# A nanobody against a minor capsid protein

The surface this nanobody covers on its target, a minor capsid protein, has two parts. One is helical and lined largely with leucine and valine. The other is a set of strands where hydrophobic, aromatic and charged side chains mix.

Target sequence: MAGQLDTVLKNVAKQVVSQLGNALDSSIIYTRKGISSYDTDSGEYITIDTTYEIKVPIEFVQSSEESGFQENIARLYITPDLIGDSQPLLQDEITLTFSGSTRGAKITDIRTLKGAQEYLFRIDVIF

Starting nanobody: EVQLVESGGGLVQAGGSLRLSCVASGIDIKHNIMAWYRQPPGNERDWVATILFKAIVYADSVKGRFTVSRDNAKNTLYLQMNSLEPEDTATYYCWDLWDNIWGQGTLVTVSS

Predicted structure:
């Protein structure tokens, strides 16, 4: 049985990610590439991508403090409920929104904080 | 290795103030989600506040009375507690959410 502490950590992670995403006013478009499914309207197999427009905490890494100049690295914190109760995949696509513009980003690393279940993903991207 | 060390706890009268410190090593607190929790005697740990970068969120029970800050040069997280009440009596912990590392805690006792 998941412990009471594990449940508290899961709920706190959801609350923190949501509130910090709103407080930082940072958002992404998260795209999961679809798999083939039968479309009764067209009578054909089609592939439909799933997109999530979500506010999540984004940390932009400053190159002068951590690595060489001109590296565009961001770190995102996402809970499973924000992406359909699924796990992130390296082939998933992320579009960052900041300063009134958008940029495509490629996932380079996924770390998962879990106990009896997954409750927080840390996703690093380059853009 | 990640280590968190809290300090600054003690005995204080109701209405008083204390500032707690959490000195971190092995991580840069400016890049991590950090939190304060407290455990009242005989009870479970309660969330107090969380900080990431410039954003801070507080539990309703402490809003307006507690303030989180950090000193990046000293890699230290602070909890300024004002207008303390007997219900604030607890062992206070800082927490590195991602690494799931807790400090040893510092006891705050608020007398009426």
């Amino acid at each position: 049985m998941a412990g009471q502490l594990d449940t508290v950590l899961k709920n706190v992670a959801k609350q923190v990610v949501s509130q910090l995403g709103n407080a930082l006013d940072s958002s992404i478009i998260y795209t999961r590439k679809g798999i083939s499914s039968y479309d009764t309207d067209s009578g054909e197999y089609i592939t439909i991508d799933t997109t999530y427009e979500i506010k999540v905490p984004i940390e932009f890494v400053q190159s002068s403090e951590e690595s060489g100049f001109q590296e565009n690295i961001a770190r995102l914190y996402i809970t499973p409920d924000l992406i359909g109760d699924s796990q992130p995949l390296l082939q998933d696509e992320i579009t960052l929104t900041f300063s009134g513009s958008t940029r495509g980003a490629k996932i380079t690393d996924i770390r998962t904080l879990k106990g009896a279940q997954e409750y927080l993903f840390r996703i690093d991207v380059i853009f | 290795e990640v280590q968190l060390v809290e300090s600054g706890g003690g005995l204080v009268q109701a209405g008083g103030s204390l500032r707690l410190s959490c000195v971190a090593s092995g991580i840069d607190i400016k890049h991590n989600i950090m939190a304060w929790y407290r455990q009242p005697p005989g009870n479970e740990r309660d969330w107090v506040a969380t900080i990431l970068f410039k954003a801070i969120v507080y539990a309703d029970s402490v809003k307006g009375r507690f303030t989180v800050s950090r000193d990046n040069a000293k890699n230290t997280l602070y909890l300024q507690m004002n207008s303390l009440e007997p219900e604030d009596t607890a062992t206070y912990y800082c927490w590195d959410l991602w690494d799931n590392i807790w400090g040893q805690g510092t006891l705050v006792t608020v007398s009426s």

Numbering runs sequentially along each chain, without an antibody numbering scheme. All structures here are computed, and every outcome is a judgement drawn from those models rather than a measurement.

At the start, the binder's framework and CDR2 lie along the target's helical residues from L9 to L24, while CDR1 and CDR3 reach the strands. Every swap is in the binder, and each trial is built on and compared with the best design so far.

## CDR2 and the neighbouring loops

Trial 1. What does H31Y + L52I do in CDR1 and CDR2?

Prediction: Binding is reduced, and the complex cannot be modelled reliably. Binder H31 hydrogen-bonds to target E59, while binder L52 rests against target L20, P57 and Y77. A bulkier tyrosine or a differently branched isoleucine could upset these fits, but the pair cannot tell us which.

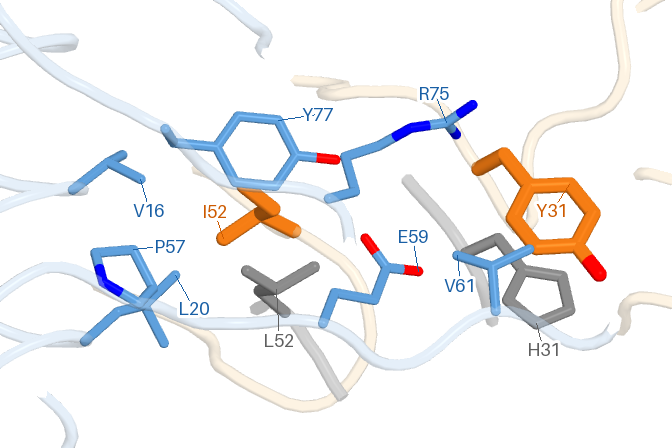
H31Y + L52I near target L20, P57, E59 and Y77, with old side chains in gray, new ones in orange and target residues in blue. Only one of the repeated predictions is pictured each time, with dashes for its possible hydrogen bonds; the description keeps to bonds found in a majority of the models.

Trial 2. How does L52E + D99Y fare in CDR2 and CDR3?

Prediction: Affinity decreases, with no dependable binding position. Glutamate brings a charge to the largely nonpolar site that L52 occupies, which is plausibly costly. Binder D99 has no consistent partner in the starting design, though its replacement may also contribute.

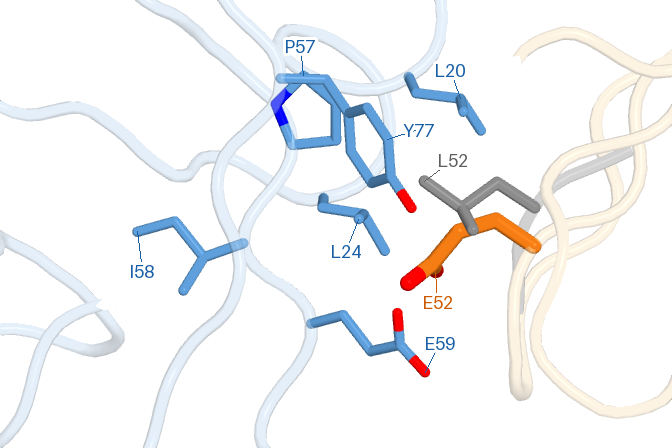
L52E beside target L20, P57, E59 and Y77.

Trial 3. What follows from I56T in CDR2?

Prediction: Binding is essentially unchanged. Isoleucine and threonine both only graze target L20, so a smaller, more polar side chain probably has little to lose here. Nearby, binder F53 picks up contact with target E59. The swap is not kept.

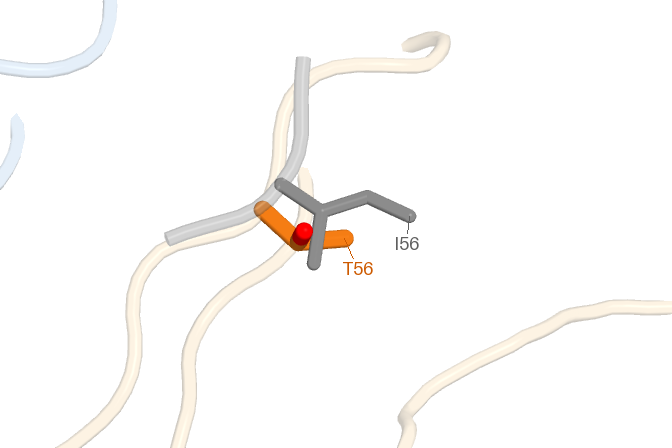
I56T, with no target residue close enough to be drawn.

Trial 4. What happens with L52M?

Prediction: The swap is tolerated, with no clear gain. Methionine meets the same target residues as leucine, L20, P57 and Y77, suggesting that a flexible hydrophobic chain can fill this site. Binder F53 gains contact with target E59, and binder W98 loses target F121. Leucine stays.

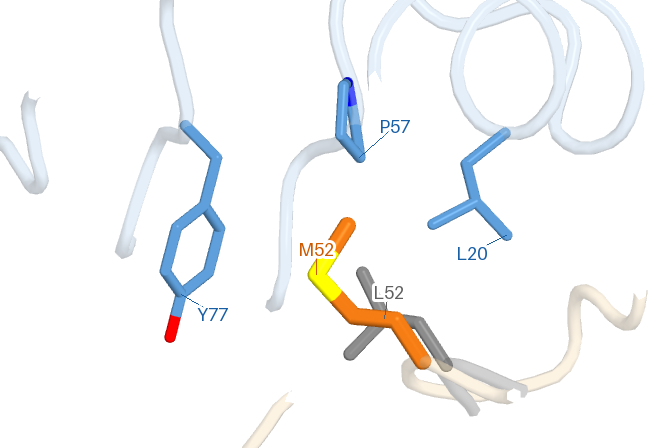
L52M among target L20, P57 and Y77.

Trial 5. What is the effect of A55N + W95M in CDR2 and CDR3?

Prediction: The pair is damaging, and its placement on the target is uncertain. Binder A55 sits against target L24, and binder W95 against target L9. One swap adds a polar group beside a leucine and the other removes a broad aromatic face, so either could weaken packing on the helical surface.

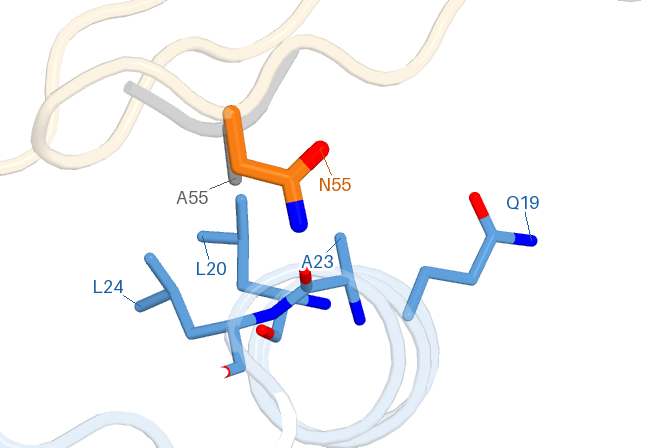
A55N laid onto the earlier design's pose, near target Q19, L20, A23 and L24.

Trial 6. How does CDR2 respond to T50V + L52P?

Prediction: Binding is reduced, and no trustworthy arrangement emerges. Binder T50 touches target V16, a contact that the similarly shaped valine might be expected to keep. Proline has less reach than L52 and constrains the backbone, making it the likelier cause, although neither swap is isolated.

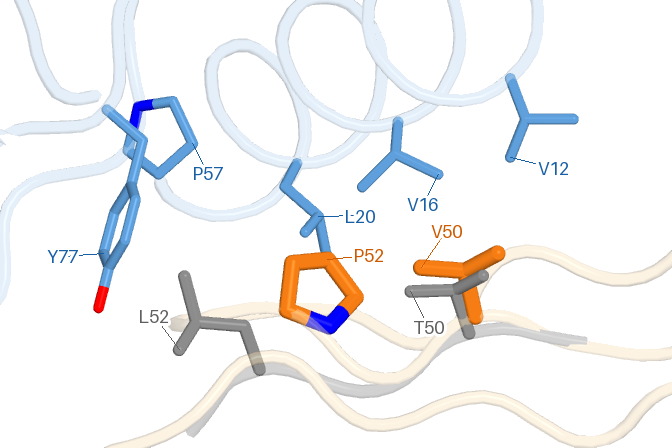
T50V + L52P laid onto the earlier design's pose, near target V16, L20, P57 and Y77.

## CDR3, CDR1 and the target's strands

Trial 7. What comes of I33Y + L97F in CDR1 and CDR3?

Prediction: Affinity decreases. Binder I33 lies against target V16 and Y77, and binder L97 against target L120. Both swaps put an aromatic ring in place of a smaller aliphatic group. Crowding is possible, but the modelled complex is too uncertain to show it.

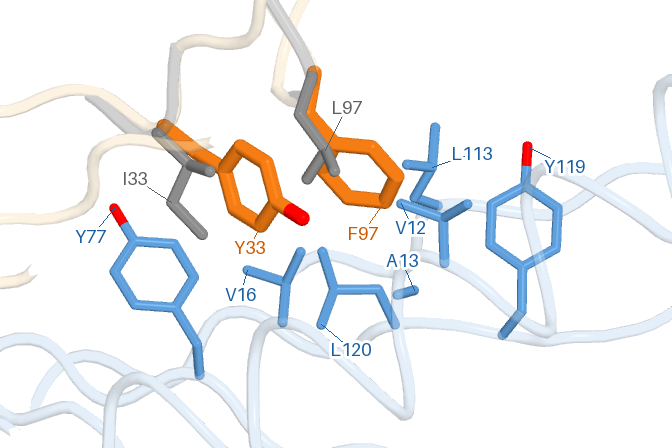
I33Y + L97F laid onto the earlier design's pose, near target V16, Y77, Y119 and L120.

Trial 8. What does F53Y + W98D do in CDR2 and CDR3?

Prediction: Binding is improved, and both swaps are carried forward. Binder W98 spreads across target R111, T112, L113, L120, F121 and R122. D98 instead packs against and hydrogen-bonds to target Y77, and forms a salt bridge with R122. Binder D99 now pairs with target R111.

Binder Y53 only brushes target E59, where F53 had no lasting contact. Matching two aspartates to two arginines is a plausible source of the gain, though this trial alone cannot separate the swaps.

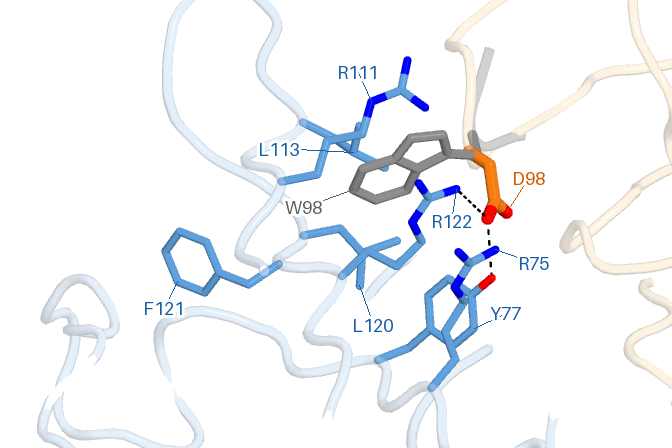
W98D near target Y77, R111, L120 and R122.

Trial 9. How does H31D + D98W fare?

Prediction: The combination is damaging and leaves the binder without a reliable placement. In the best design so far, binder H31 hydrogen-bonds to target E59 and has a backbone hydrogen bond with target Y77. Aspartate there could repel E59, while tryptophan at 98 cannot form the salt bridge to target R122. Either may matter.

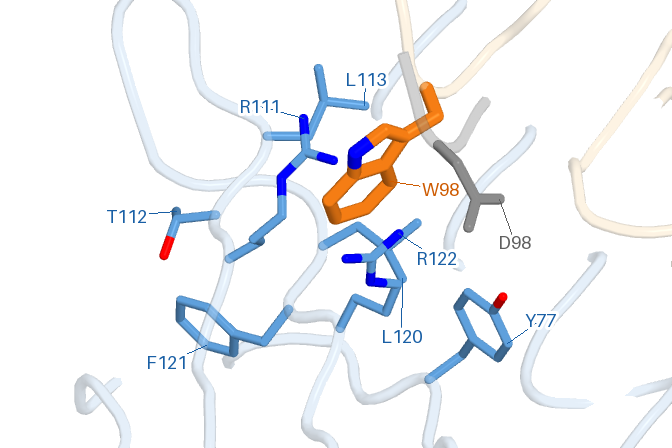
D98W near target Y77, R111, L113 and R122.

Trial 10. What happens with I56T + N100Q in CDR2 and CDR3?

Prediction: Affinity increases, and both swaps are kept. Binder N100 hardly reaches target L9 and Y119. Q100, one carbon longer, lies against target L113 and hydrogen-bonds to Y119. Position 56 has no regular partner before or after, and I56T was neutral on the starting design, so glutamine is the likelier contributor.

Elsewhere, binder H31 gains target V61, and binder I33 loses V16. Framework W47 trades target Q19 for V12 and V16.

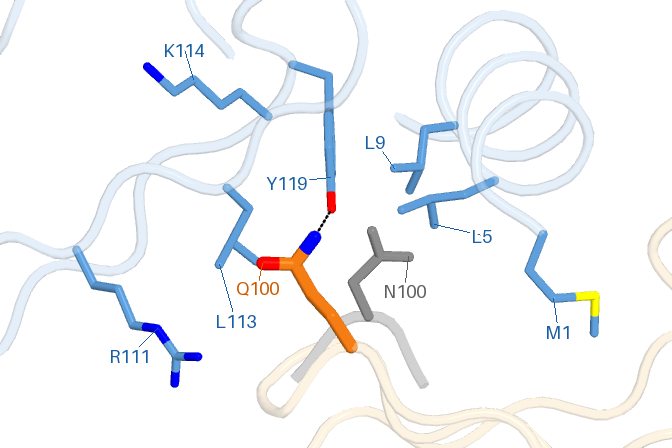
N100Q near target L9, L113, K114 and Y119.

Trial 11. What is the effect of L97I in CDR3?

Prediction: The swap is strongly advantageous and is carried forward. Leucine touches target L113 and L120, whereas isoleucine touches Y119 and L120. Binder W102 also loses contact with target M1. Branching closer to the backbone may fit this spot better or steady the loop, but the contacts alone do not explain so large a gain.

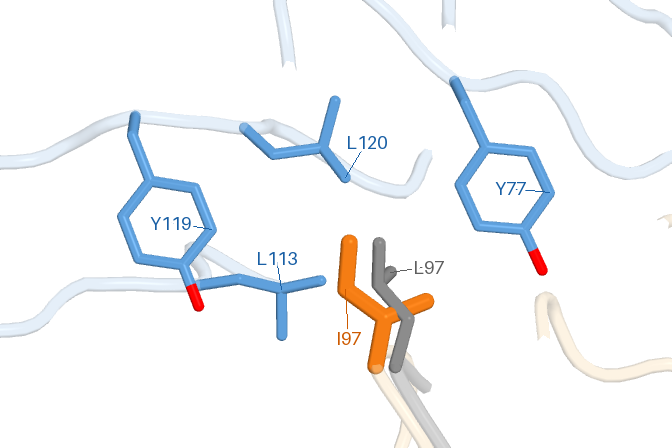
L97I beside target L113, Y119 and L120.

Trial 12. What does D98W do on its own?

Prediction: Binding is greatly reduced. Tryptophan regains its broad contact with target R111 to L113 and L120 to R122, but the hydrogen bond to Y77 and the salt bridge to R122 disappear. In the framework, Y37 moves from target L9 to V12, R45 loses L5, and W47 loses V16.

This single swap isolates the value of aspartate at 98. Suitable charge and hydrogen bonding appear to matter more here than covering a wide area.

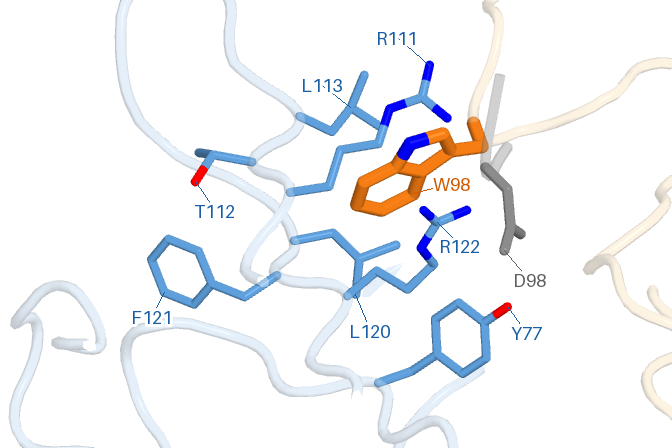
D98W among target Y77, R111, L113, L120 and R122.

Trial 13. What follows from A55S + D98W?

Prediction: Affinity decreases sharply, and the model settles on no convincing complex. Serine adds a hydroxyl where binder A55 meets target L24, and tryptophan removes the carboxylate that binds target Y77 and R122. Since D98W is so costly alone, the result says little about serine.

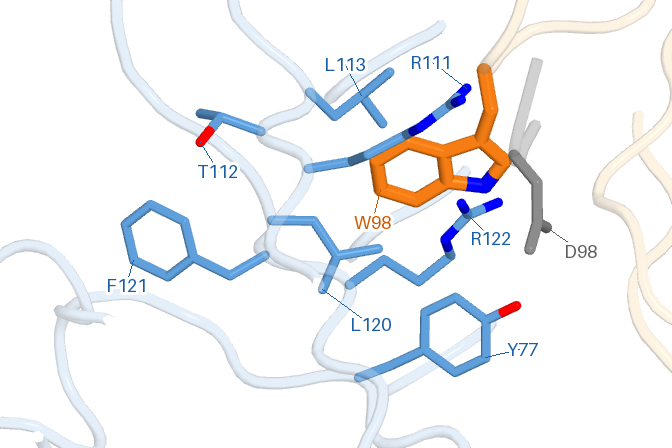
D98W beside target Y77, R111, L120 and R122.

## The helical surface and the region around target Y77

Trial 14. How does A55S fare by itself?

Prediction: It is highly damaging. Serine still touches target L24, as alanine does, but binder H31 loses its contact with target V61 and its backbone hydrogen bond with Y77. A hydroxyl may sit poorly against the leucine and shift the binder, although the local contact gives little sign of such a large loss.

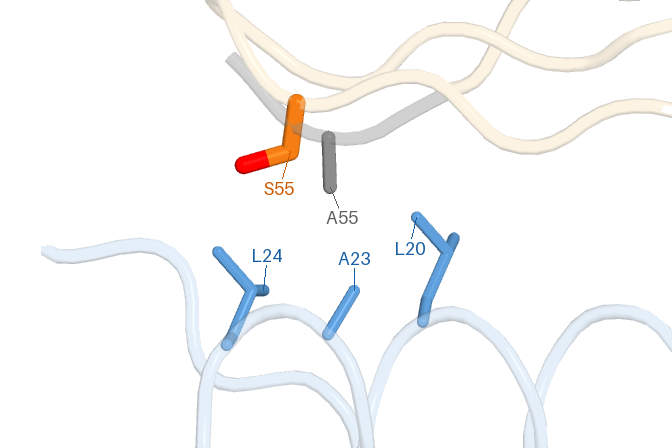
A55S beside target L20, A23 and L24.

Trial 15. What happens with I33D + D98W?

Prediction: Binding is greatly reduced. Binder D33 keeps isoleucine's contact with target Y77 and adds a hydrogen bond to it. W98 covers Y77 and the strand surface and makes a backbone hydrogen bond with target R111, but the salt bridge to R122 is gone.

Binder H31 loses its packing against target E59 and its backbone bond with Y77. Binder L52 trades target P57 for V16, and A55 gains L20. The new contacts evidently fail to offset the losses.

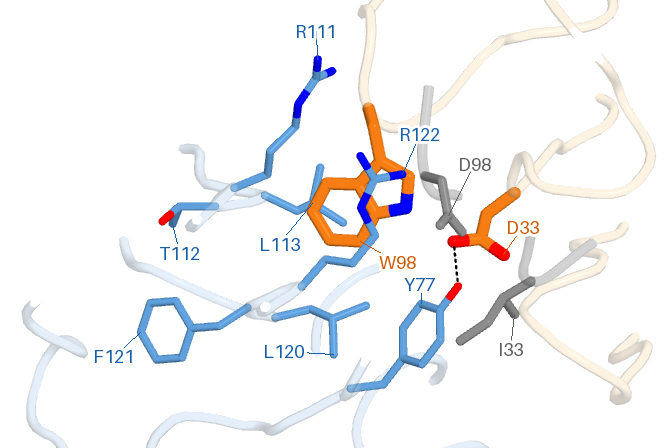
I33D + D98W near target Y77, R111, L120 and R122.

Trial 16. What does A55S + V57L do in CDR2?

Prediction: Affinity falls steeply. Binder S55 only skims target L20 and L24, while L57 adds L20 to valine's contact with target Q19. Binder H31 loses packing against target E59, R45 loses L5, Y37 moves from L9 to V12, and I33 gains V16. The binder seems to shift, but serine alone could account for the outcome.

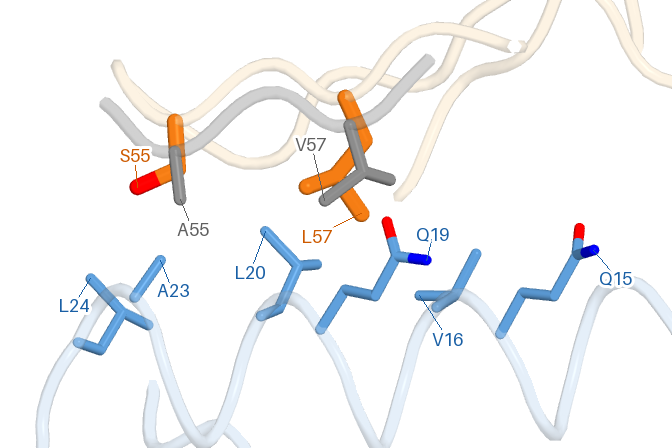
A55S + V57L near target Q19, L20, A23 and L24.

Trial 17. What is the effect of I33D alone?

Prediction: The swap is severely damaging, with no reliable model of the complex. Binder I33 offers a nonpolar surface to target Y77. Burying a charge there is probably costly, even though aspartate can hydrogen-bond to that tyrosine, as trial 15 shows.

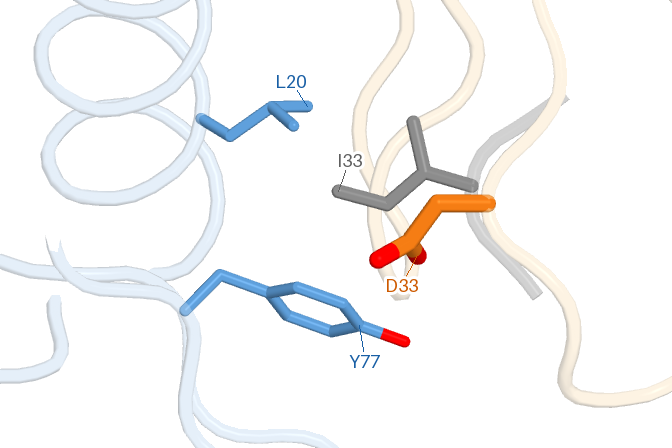
I33D laid onto the earlier design's pose, near target L20 and Y77.

Trial 18. How does V57L + D98W fare?

Prediction: Binding is much reduced, and the binder's position is unresolved. Leucine enlarges the side chain facing target Q19, while tryptophan again gives up aspartate's bonds to target Y77 and R122. The leucine does not rescue D98W, but its own effect cannot be read here.

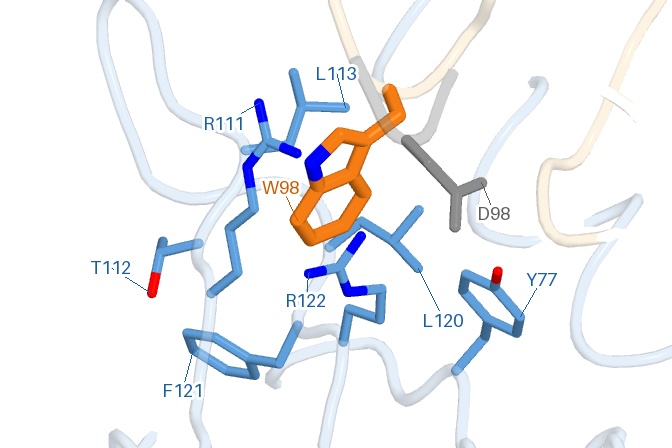
D98W near target Y77, R111, T112 and R122.

Trial 19. What does V57L do by itself?

Prediction: Affinity decreases markedly. Leucine keeps valine's contact with target Q19 and reaches L20 too, yet binder Y37 loses target L9 and binder I97 loses L120. The longer side chain may push against the helix and loosen the fit elsewhere.

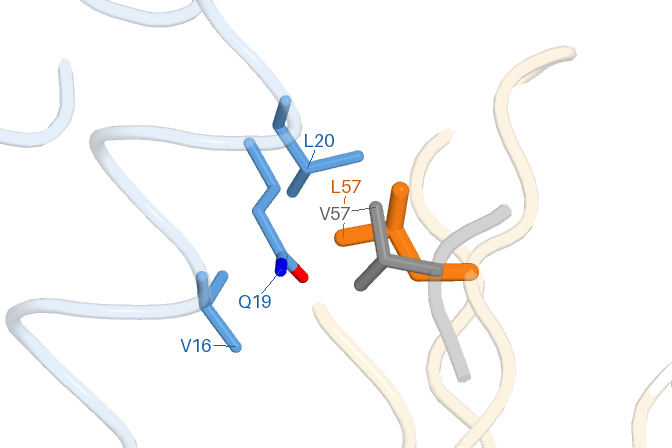
V57L beside target V16, Q19 and L20.

## What this target wants from a binder

The best design overall comes from trial 11 and carries F53Y + I56T + L97I + W98D + N100Q. Its predicted binding is greatly improved over the start, and its modelled interface is of moderate confidence.

Final nanobody: EVQLVESGGGLVQAGGSLRLSCVASGIDIKHNIMAWYRQPPGNERDWVATILYKATVYADSVKGRFTVSRDNAKNTLYLQMNSLEPEDTATYYCWDIDDQIWGQGTLVTVSS

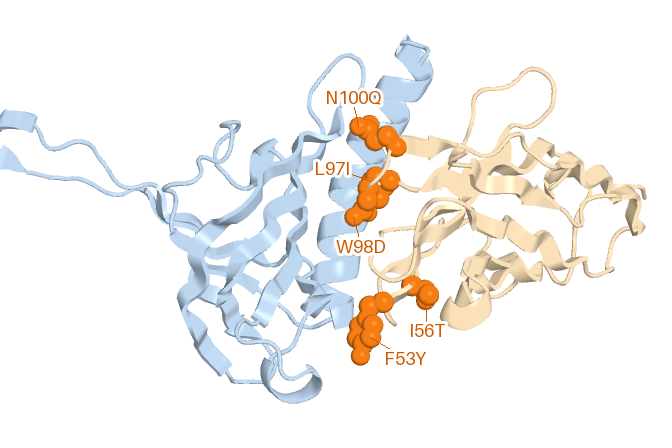
The final complex, with the target in pale blue, the binder in pale orange and the side chains that differ from the start as orange spheres.

On the strands, the predictions favor aspartate at binder position 98, facing target Y77 and R122, and isoleucine at 97, against Y119 and L120. D99 pairs with target R111, Q100 reaches Y119 and the backbone of K114, and H31 bonds to E59, though none of these three is tested alone.

Toward the helical surface, the predictions favor compact nonpolar side chains: A55 against target L24 and V57 against Q19. Nearby, I33 covers target Y77, and leucine or methionine at 52 fits among L20, P57 and Y77. Binder Y37, W47, T50, W95 and W102 cover the target from L9 to V16, while position 56 appears permissive.

The clearest things to avoid are tryptophan at 98, aspartate at 33, serine at 55 and leucine at 57. Across these models, matching charge and shape counts for more than touching additional target residues.